User: What chemical problem does this site on a bacterial DUF5666 domain-containing protein pose?

Reply: It mixes acidic side chains, an arginine, exposed backbone and hydrophobic patches, so a binder has to reconcile charge pairing with nonpolar packing. All structures and binding effects here are computed, with nothing measured.

User: Here are the sequences.

Target: MKRLQGVITFKDIGRGTWEFLSKDGQRYEIVGGDESLYQDGQQVTIRGNILKDAMSAGNIGPIFEVQSIED

Starting antibody Fv: VH: EVQLVESGGGLVKPGGSLKLSCAASGFTFSRYDMSWVRQTPEKRLEWVATIRAYLGRTYYPDSVKGRFTISRDNAKNSLYLQMSSLRSEDTAMYYCAREYSPARIYYGMQYWGQGTSVTVSS VL: EIVLTQSPALMAASPGEKVTITCSVSLSIYTRYFFWYQQKSETSPKPWIYGASKLASGVPVRFSGSGSGTSYSLTISSMEAEDAATYYCQQSQTYPMTFGGGTKLEIK

Co-folded model of the target and the binder:
Amino acid sequence: MKRLQGVITFKDIGRGTWEFLSKDGQRYEIVGGDESLYQDGQQVTIRGNILKDAMSAGNIGPIFEVQSIED
Amino acid sequence: EVQLVESGGGLVKPGGSLKLSCAASGFTFSRYDMSWVRQTPEKRLEWVATIRAYLGRTYYPDSVKGRFTISRDNAKNSLYLQMSSLRSEDTAMYYCAREYSPARIYYGMQYWGQGTSVTVSS
Amino acid sequence: EIVLTQSPALMAASPGEKVTITCSVSLSIYTRYFFWYQQKSETSPKPWIYGASKLASGVPVRFSGSGSGTSYSLTISSMEAEDAATYYCQQSQTYPMTFGGGTKLEIK
Repeated sequence: MKRLQGVITFKDIGRGTWEFLSKDGQRYEIVGGDESLYQDGQQVTIRGNILKDAMSAGNIGPIFEVQSIED
Repeated sequence: EVQLVESGGGLVKPGGSLKLSCAASGFTFSRYDMSWVRQTPEKRLEWVATIRAYLGRTYYPDSVKGRFTISRDNAKNSLYLQMSSLRSEDTAMYYCAREYSPARIYYGMQYWGQGTSVTVSS
Repeated sequence: EIVLTQSPALMAASPGEKVTITCSVSLSIYTRYFFWYQQKSETSPKPWIYGASKLASGVPVRFSGSGSGTSYSLTISSMEAEDAATYYCQQSQTYPMTFGGGTKLEIK
């Protein structure tokens, strides 16, 4: 279980893609988690795992599956 | 158990209007992207509209854009398709479909209703 | 618009035969956006294979899916009478979402 801090941004690419820019500079496509997570510009801390066998159509980076949101 | 039940189909003349409904049960409706897919008399499957669970964004193919409107009422667990300026090529079986959401890993049609028939004829 | 071309449009197979149905995609897509559906007469389509290779709930293990990019296939290792149906491929990567024209599989 990996913990990331950063910012969520909506990208109008493909089916509509949610990017997470981590504080360490790595970009992810995010999936899963609660619906409240998906707000453009939201700063959050998330916990989850990188999906090893999936690729982002938006060419953002690895896909990160969110399990929980820290407040 | 997931259930999707379409209604509101019928016979209409070209240029007419019709509103389809889909009653959903067995899942948290507000969390899922929903779509309409139609099957023509020639058995071709055609995507018709999608409404996202979050932000309510809607998407249409050019063939129906401006004529069809997808909407949802999360309080009533209901999906709608308002069709106007109907043409003979809109004749089809119309299916309500639930997409793979909230996971967003896969975007296919996970559950399909039984369909409601629309015939556009003089 | 991404066009999916299925082959063959119609085929028949005897019980026990291996069956392969193909779907050609006009632009390369990722496997997570590729799907197969089964439809029997007088019923709605059912999810069959998702993410190009993963079996939907209840699908017999004699079915498999494979492919990537522009070329995908559905395989039945040993045909059974209940497998007679029409199979549709679908891409969901880019709007408009599109389906193949279908492959009608009959039992001999």

Numbering is sequential along each chain. Binder residues carry HC or LC, for heavy or light chain; unprefixed residues are the target's. How does the candidate with lysine in place of LC Tyr30 and asparagine in place of LC Tyr95 fare?

Reply: It is a poorer predicted binder. In the baseline, the best design so far, LC Tyr30 lies against Met55, Ser56 and Ala57, while LC Tyr95 hydrogen-bonds to Arg15. The candidate has no reliable pose, and neither swap can be singled out.

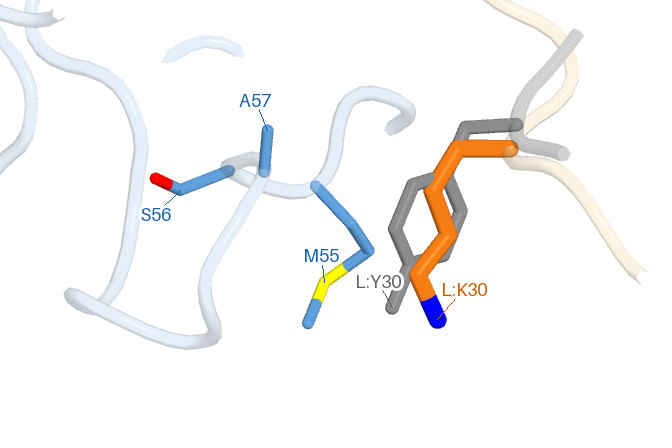
Lysine in place of LC Tyr30 near target Met55, Ser56 and Ala57, with old side chains gray, new ones orange and target residues blue. Only one of the repeated predictions is pictured each time, with dashes for its possible hydrogen bonds; a bond that most other predictions lack is treated as absent in the text.

User: What about phenylalanine in place of HC Tyr107?

Reply: Predicted affinity is essentially unchanged, so the baseline stays. Either ring rests against Arg15, suggesting that the hydroxyl adds little.

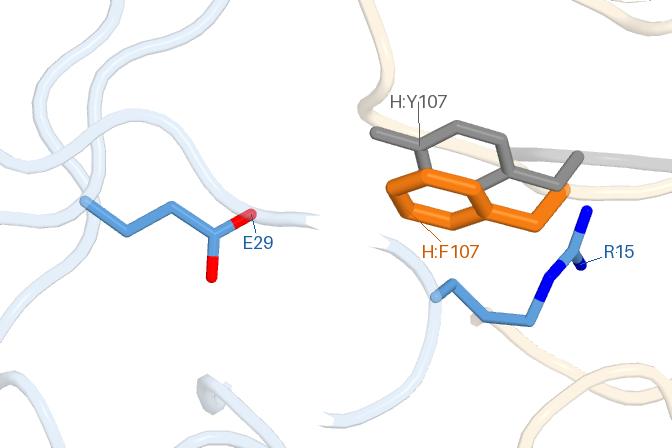
Phenylalanine in place of HC Tyr107, with target Arg15 and Glu29.

User: Threonine in place of both HC Arg104 and LC Ser92?

Reply: The pair is less likely to bind, by the model. Originally HC Arg104 leans on Tyr38 and the LC Ser92 backbone hydrogen-bonds to Arg15. No dependable pose emerges to explain the decline.

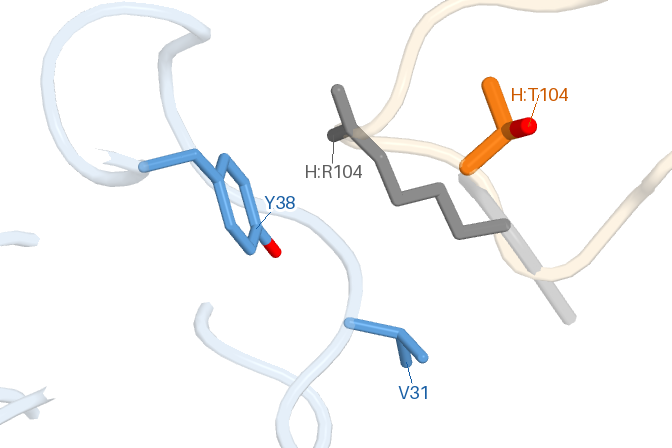
Threonine in place of HC Arg104, with target Val31 and Tyr38.

User: And threonine in place of HC Tyr54?

Reply: Predicted affinity decreases. The tyrosine, in CDR-H2, packs against Trp18. A shorter side chain may supply too little surface in this setting, though the new pose is uncertain.

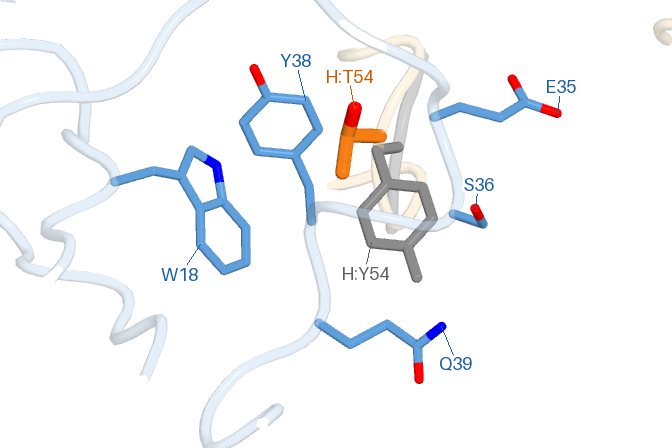
Threonine in place of HC Tyr54, with target residues including Trp18 and Tyr38.

User: Leucine in place of HC Ile105, with lysine in place of HC Tyr107?

Reply: This is a better predicted binder and becomes the baseline. In CDR-H3, isoleucine touches Val31 and Leu51, whereas leucine reaches Leu51, Ala54 and Ile63, perhaps because branching farther out suits that hydrophobic patch. The lysine's backbone hydrogen-bonds to Arg15, replacing ring packing, and HC Ala103 settles against Gly32 and Tyr38. The swaps share the credit.

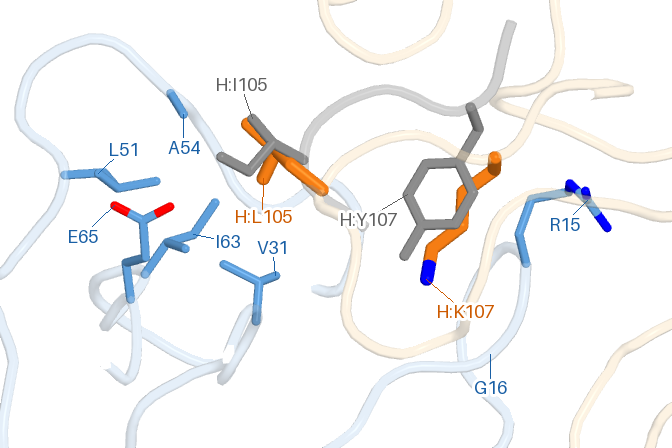
Leucine in place of HC Ile105 and lysine in place of HC Tyr107, with target Arg15, Val31, Leu51, Ala54 and Ile63.

User: Tyrosine in place of HC Arg52, and lysine in place of LC Arg32?

Reply: By the model, binding becomes less likely. HC Arg52 meets Phe10 and hydrogen-bonds to the Arg15 backbone, despite their like charges. LC Arg32 forms a salt bridge with Glu29 and a hydrogen bond to the Met55 backbone. Either set could be missed, but the candidate's pose is too doubtful to tell.

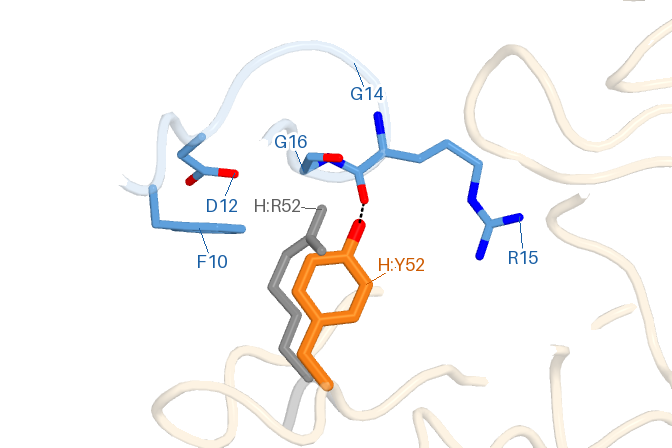
Tyrosine in place of HC Arg52, with target Phe10, Asp12 and Arg15.

User: Glutamate in place of HC Pro102, plus proline in place of LC Arg32?

Reply: Predicted affinity decreases sharply, and no trustworthy pose results. HC Pro102 only grazes Trp18 and Tyr38, though it may shape its loop. Proline cannot reproduce the bonds from LC Arg32 to Glu29 and Met55, so both swaps are plausible causes.

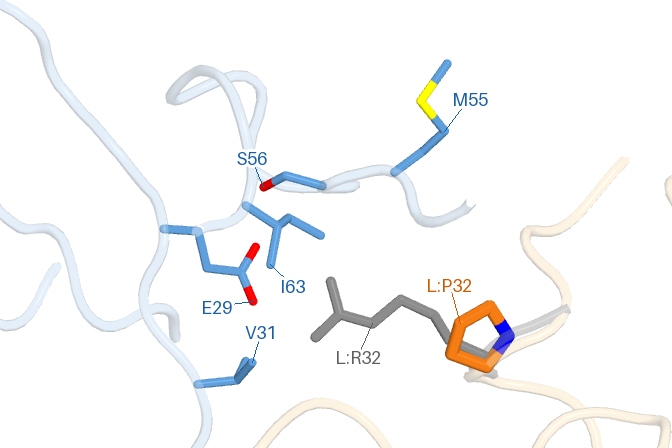
Proline in place of LC Arg32, overlaid on the earlier pose, with target Glu29 and Met55.

User: Lysine in place of HC Arg31, with isoleucine in place of HC Leu105?

Reply: That makes a poorer predicted binder. The lysine loses arginine's salt bridge to Glu35, and isoleucine returns to Val31 and Leu51, giving up Ala54 and Ile63. LC Tyr30 also leaves Ala57. A new salt bridge from HC Arg52 to Asp12 apparently fails to compensate.

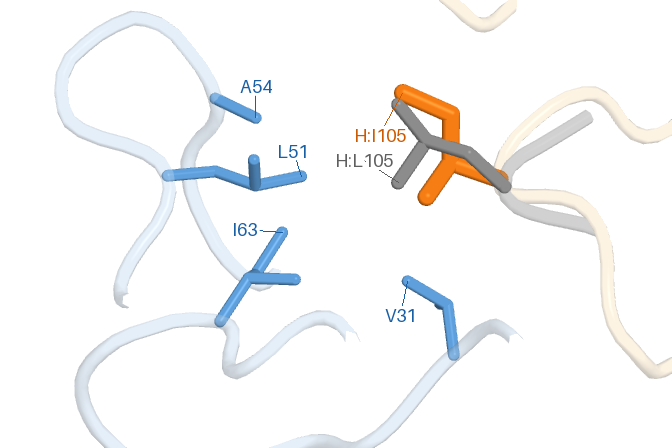
Isoleucine in place of HC Leu105, with target Val31, Leu51, Ala54 and Ile63.

User: How does histidine do in place of HC Tyr54?

Reply: It is about as likely to bind, by the model, and is not kept. Tyrosine now contacts Phe10 and Trp18 and hydrogen-bonds to Asp40. Histidine still touches Phe10 and Asp40 but loses Trp18 and that bond, which seem dispensable here.

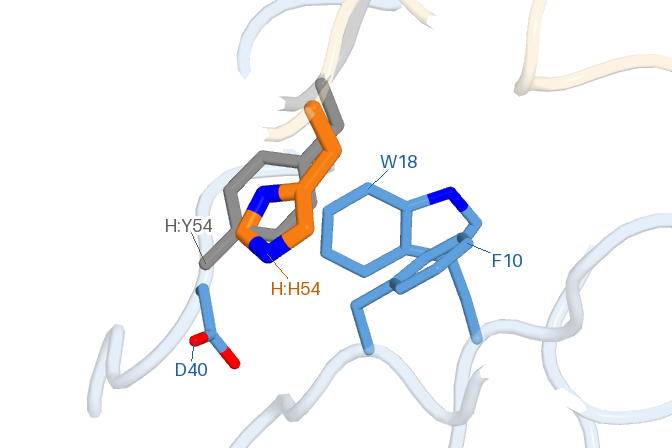
Histidine in place of HC Tyr54, with target Phe10, Trp18 and Asp40.

User: Serine in place of HC Arg104?

Reply: Predicted affinity increases, and the swap joins the baseline. Both residues merely brush Val31, so direct contacts don't explain it. HC Arg52 gains a salt bridge with Asp12; shedding a bulky, little-used side chain may let the loops seat differently.

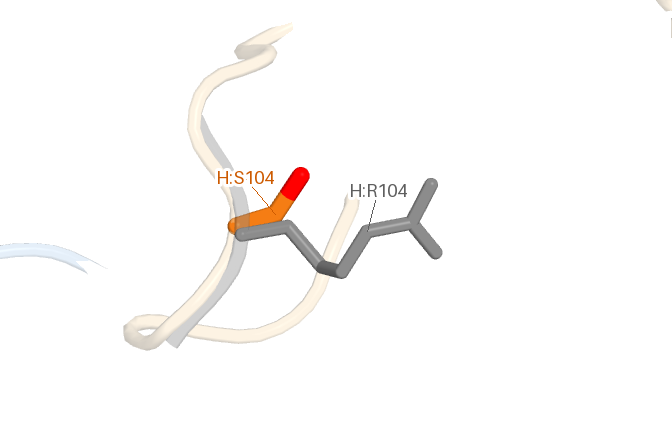
Serine in place of HC Arg104, with no target residue near enough to draw.

User: Methionine in place of LC Tyr33?

Reply: The candidate is a poorer predicted binder. Tyrosine packs against Ala57, which methionine scarcely reaches, and LC Gln93 loses Ala57 too. The rigid ring probably supports this edge better than a flexible chain.

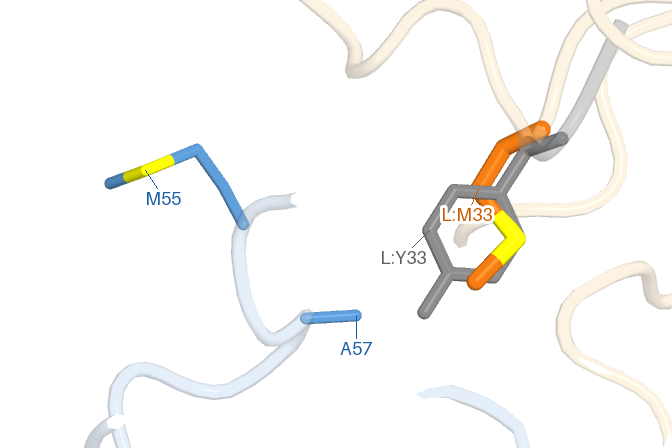
Methionine in place of LC Tyr33, with target Met55 and Ala57.

User: Isoleucine in place of HC Ala103, and glutamine in place of LC Tyr95?

Reply: The model makes this one less likely to bind. Isoleucine keeps the backbone hydrogen bond to Gly32 and adds contact with Glu35, but glutamine gives up tyrosine's packing and hydrogen bond with Arg15. Links from HC Tyr32 to Glu35, HC Arg52 to Asp12 and HC Tyr54 to Asp40 also disappear. Either swap could be responsible.

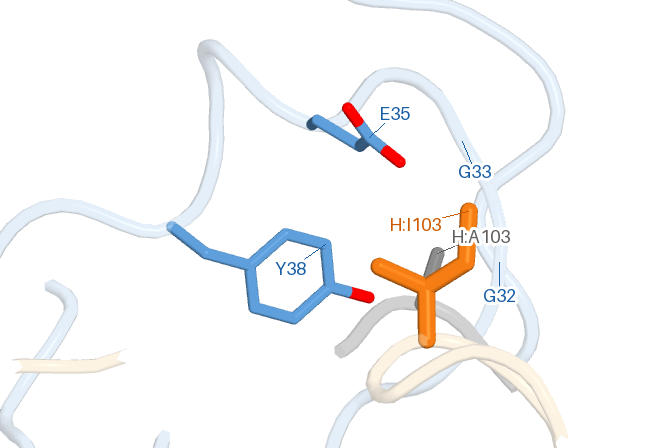
Isoleucine in place of HC Ala103, with target Gly32, Gly33, Glu35 and Tyr38.

User: Threonine in place of HC Tyr54, now with glutamine in place of LC Met97?

Reply: Predicted affinity holds about level, leaving the baseline as it is. Threonine retains Phe10 and Trp18 but not Asp40, glutamine makes less contact with Arg15 than methionine, and HC Leu105 picks up Val31. Threonine's earlier cost therefore seems to depend on the surrounding residues.

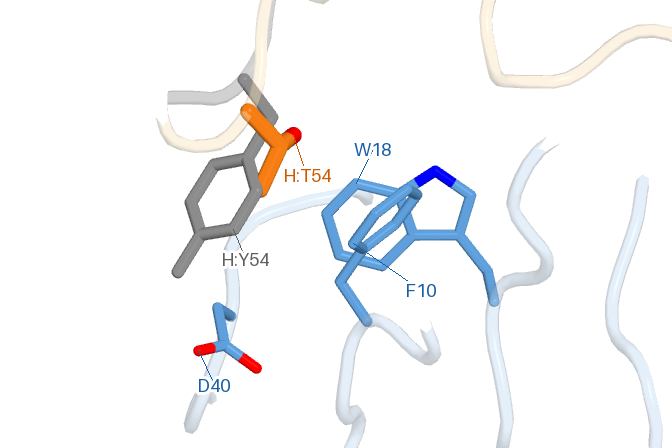
Threonine in place of HC Tyr54, with target Phe10, Trp18 and Asp40.

User: Arginine in place of HC Lys107, with lysine in place of LC Tyr33?

Reply: This is a far poorer predicted binder. HC Lys107 hardly touches Arg15 in this baseline; arginine hydrogen-bonds to the Arg15 and Gly16 backbone but brings positive charge close to Arg15. LC Lys33 loses the packing against Ala57, and LC Tyr95 loses its hydrogen bond to Arg15. Repulsion and lost packing may both contribute.

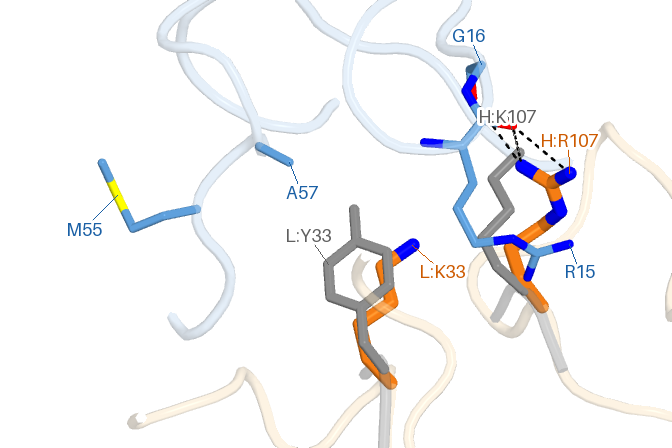
Arginine in place of HC Lys107 and lysine in place of LC Tyr33, with target Arg15, Gly16, Met55 and Ala57.

User: Glutamine in place of HC Tyr54, and serine in place of LC Tyr30?

Reply: Together they are more likely to bind, by the model, and both enter the baseline. Glutamine keeps Phe10 and Trp18 without Asp40, while serine gives up Met55 and Ala57. HC Arg52 loses its bond to the Arg15 backbone and LC Gln93 leaves Ala57, but HC Leu105 gains Val31 and HC Lys107 packs against Arg15. Closer seating of CDR-H3 might explain the gain, which neither swap can claim alone.

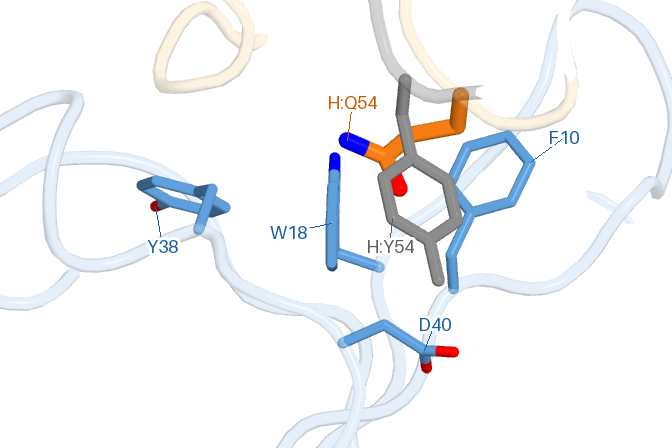
Glutamine in place of HC Tyr54, with target Phe10, Trp18, Tyr38 and Asp40.

User: Lysine in place of LC Arg32, by itself?

Reply: Predicted affinity decreases steeply. Lysine keeps the charge yet loses both the Glu29 salt bridge and the Met55 backbone bond, although HC Arg52 regains its bond to Arg15. Arginine's longer reach and forked guanidinium group appear necessary to hold both partners.

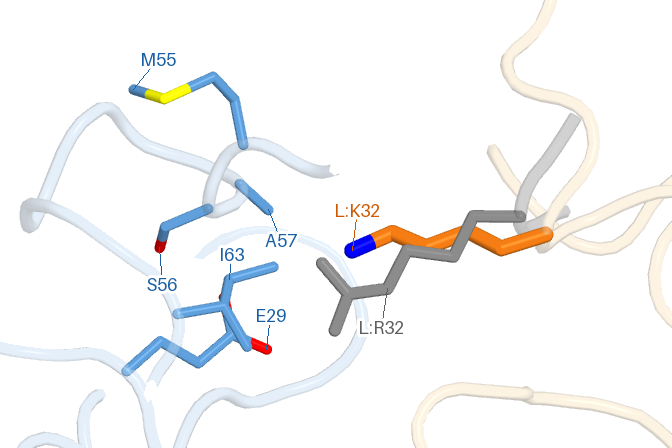
Lysine in place of LC Arg32, with target Glu29, Met55 and Ala57.

User: Which design is best overall?

Reply: The one carrying HC Gln54, HC Ser104, HC Leu105, HC Lys107 and LC Ser30. It is a far better predicted binder than the start, with a confidently modelled interface.

Final sequences: VH: EVQLVESGGGLVKPGGSLKLSCAASGFTFSRYDMSWVRQTPEKRLEWVATIRAQLGRTYYPDSVKGRFTISRDNAKNSLYLQMSSLRSEDTAMYYCAREYSPASLYKGMQYWGQGTSVTVSS VL: EIVLTQSPALMAASPGEKVTITCSVSLSISTRYFFWYQQKSETSPKPWIYGASKLASGVPVRFSGSGSGTSYSLTISSMEAEDAATYYCQQSQTYPMTFGGGTKLEIK

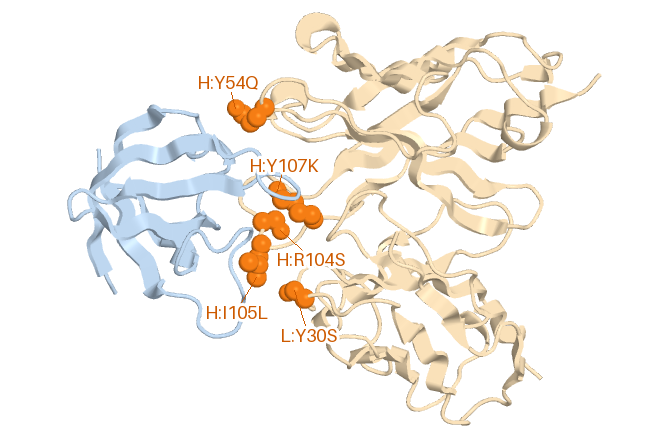
The final complex, with the target pale blue, the binder pale orange and side chains changed from the start as orange spheres.

User: What does this target want from a binder?

Reply: The predictions favor arginines facing its acids: most clearly LC Arg32 at Glu29, along with HC Arg31 at Glu35, and HC Arg52 and HC Arg57 at Asp12. Target Arg15 is held by a salt bridge from HC Glu99, with LC Tyr95, LC Met97, HC Lys107 and the LC Ser92 backbone around it.

They also favor HC Leu105 in the patch of Val31, Leu51, Ala54 and Ile63, the HC Ala103 backbone paired with Gly32, a small serine at HC 104 and tyrosine at LC 33. HC 54 and LC 30 can do without rings in the right setting. Avoid treating lysine and arginine as interchangeable, and be wary of removing LC Tyr95 or pressing positive charge closer to Arg15, though those two cautions rest on paired swaps.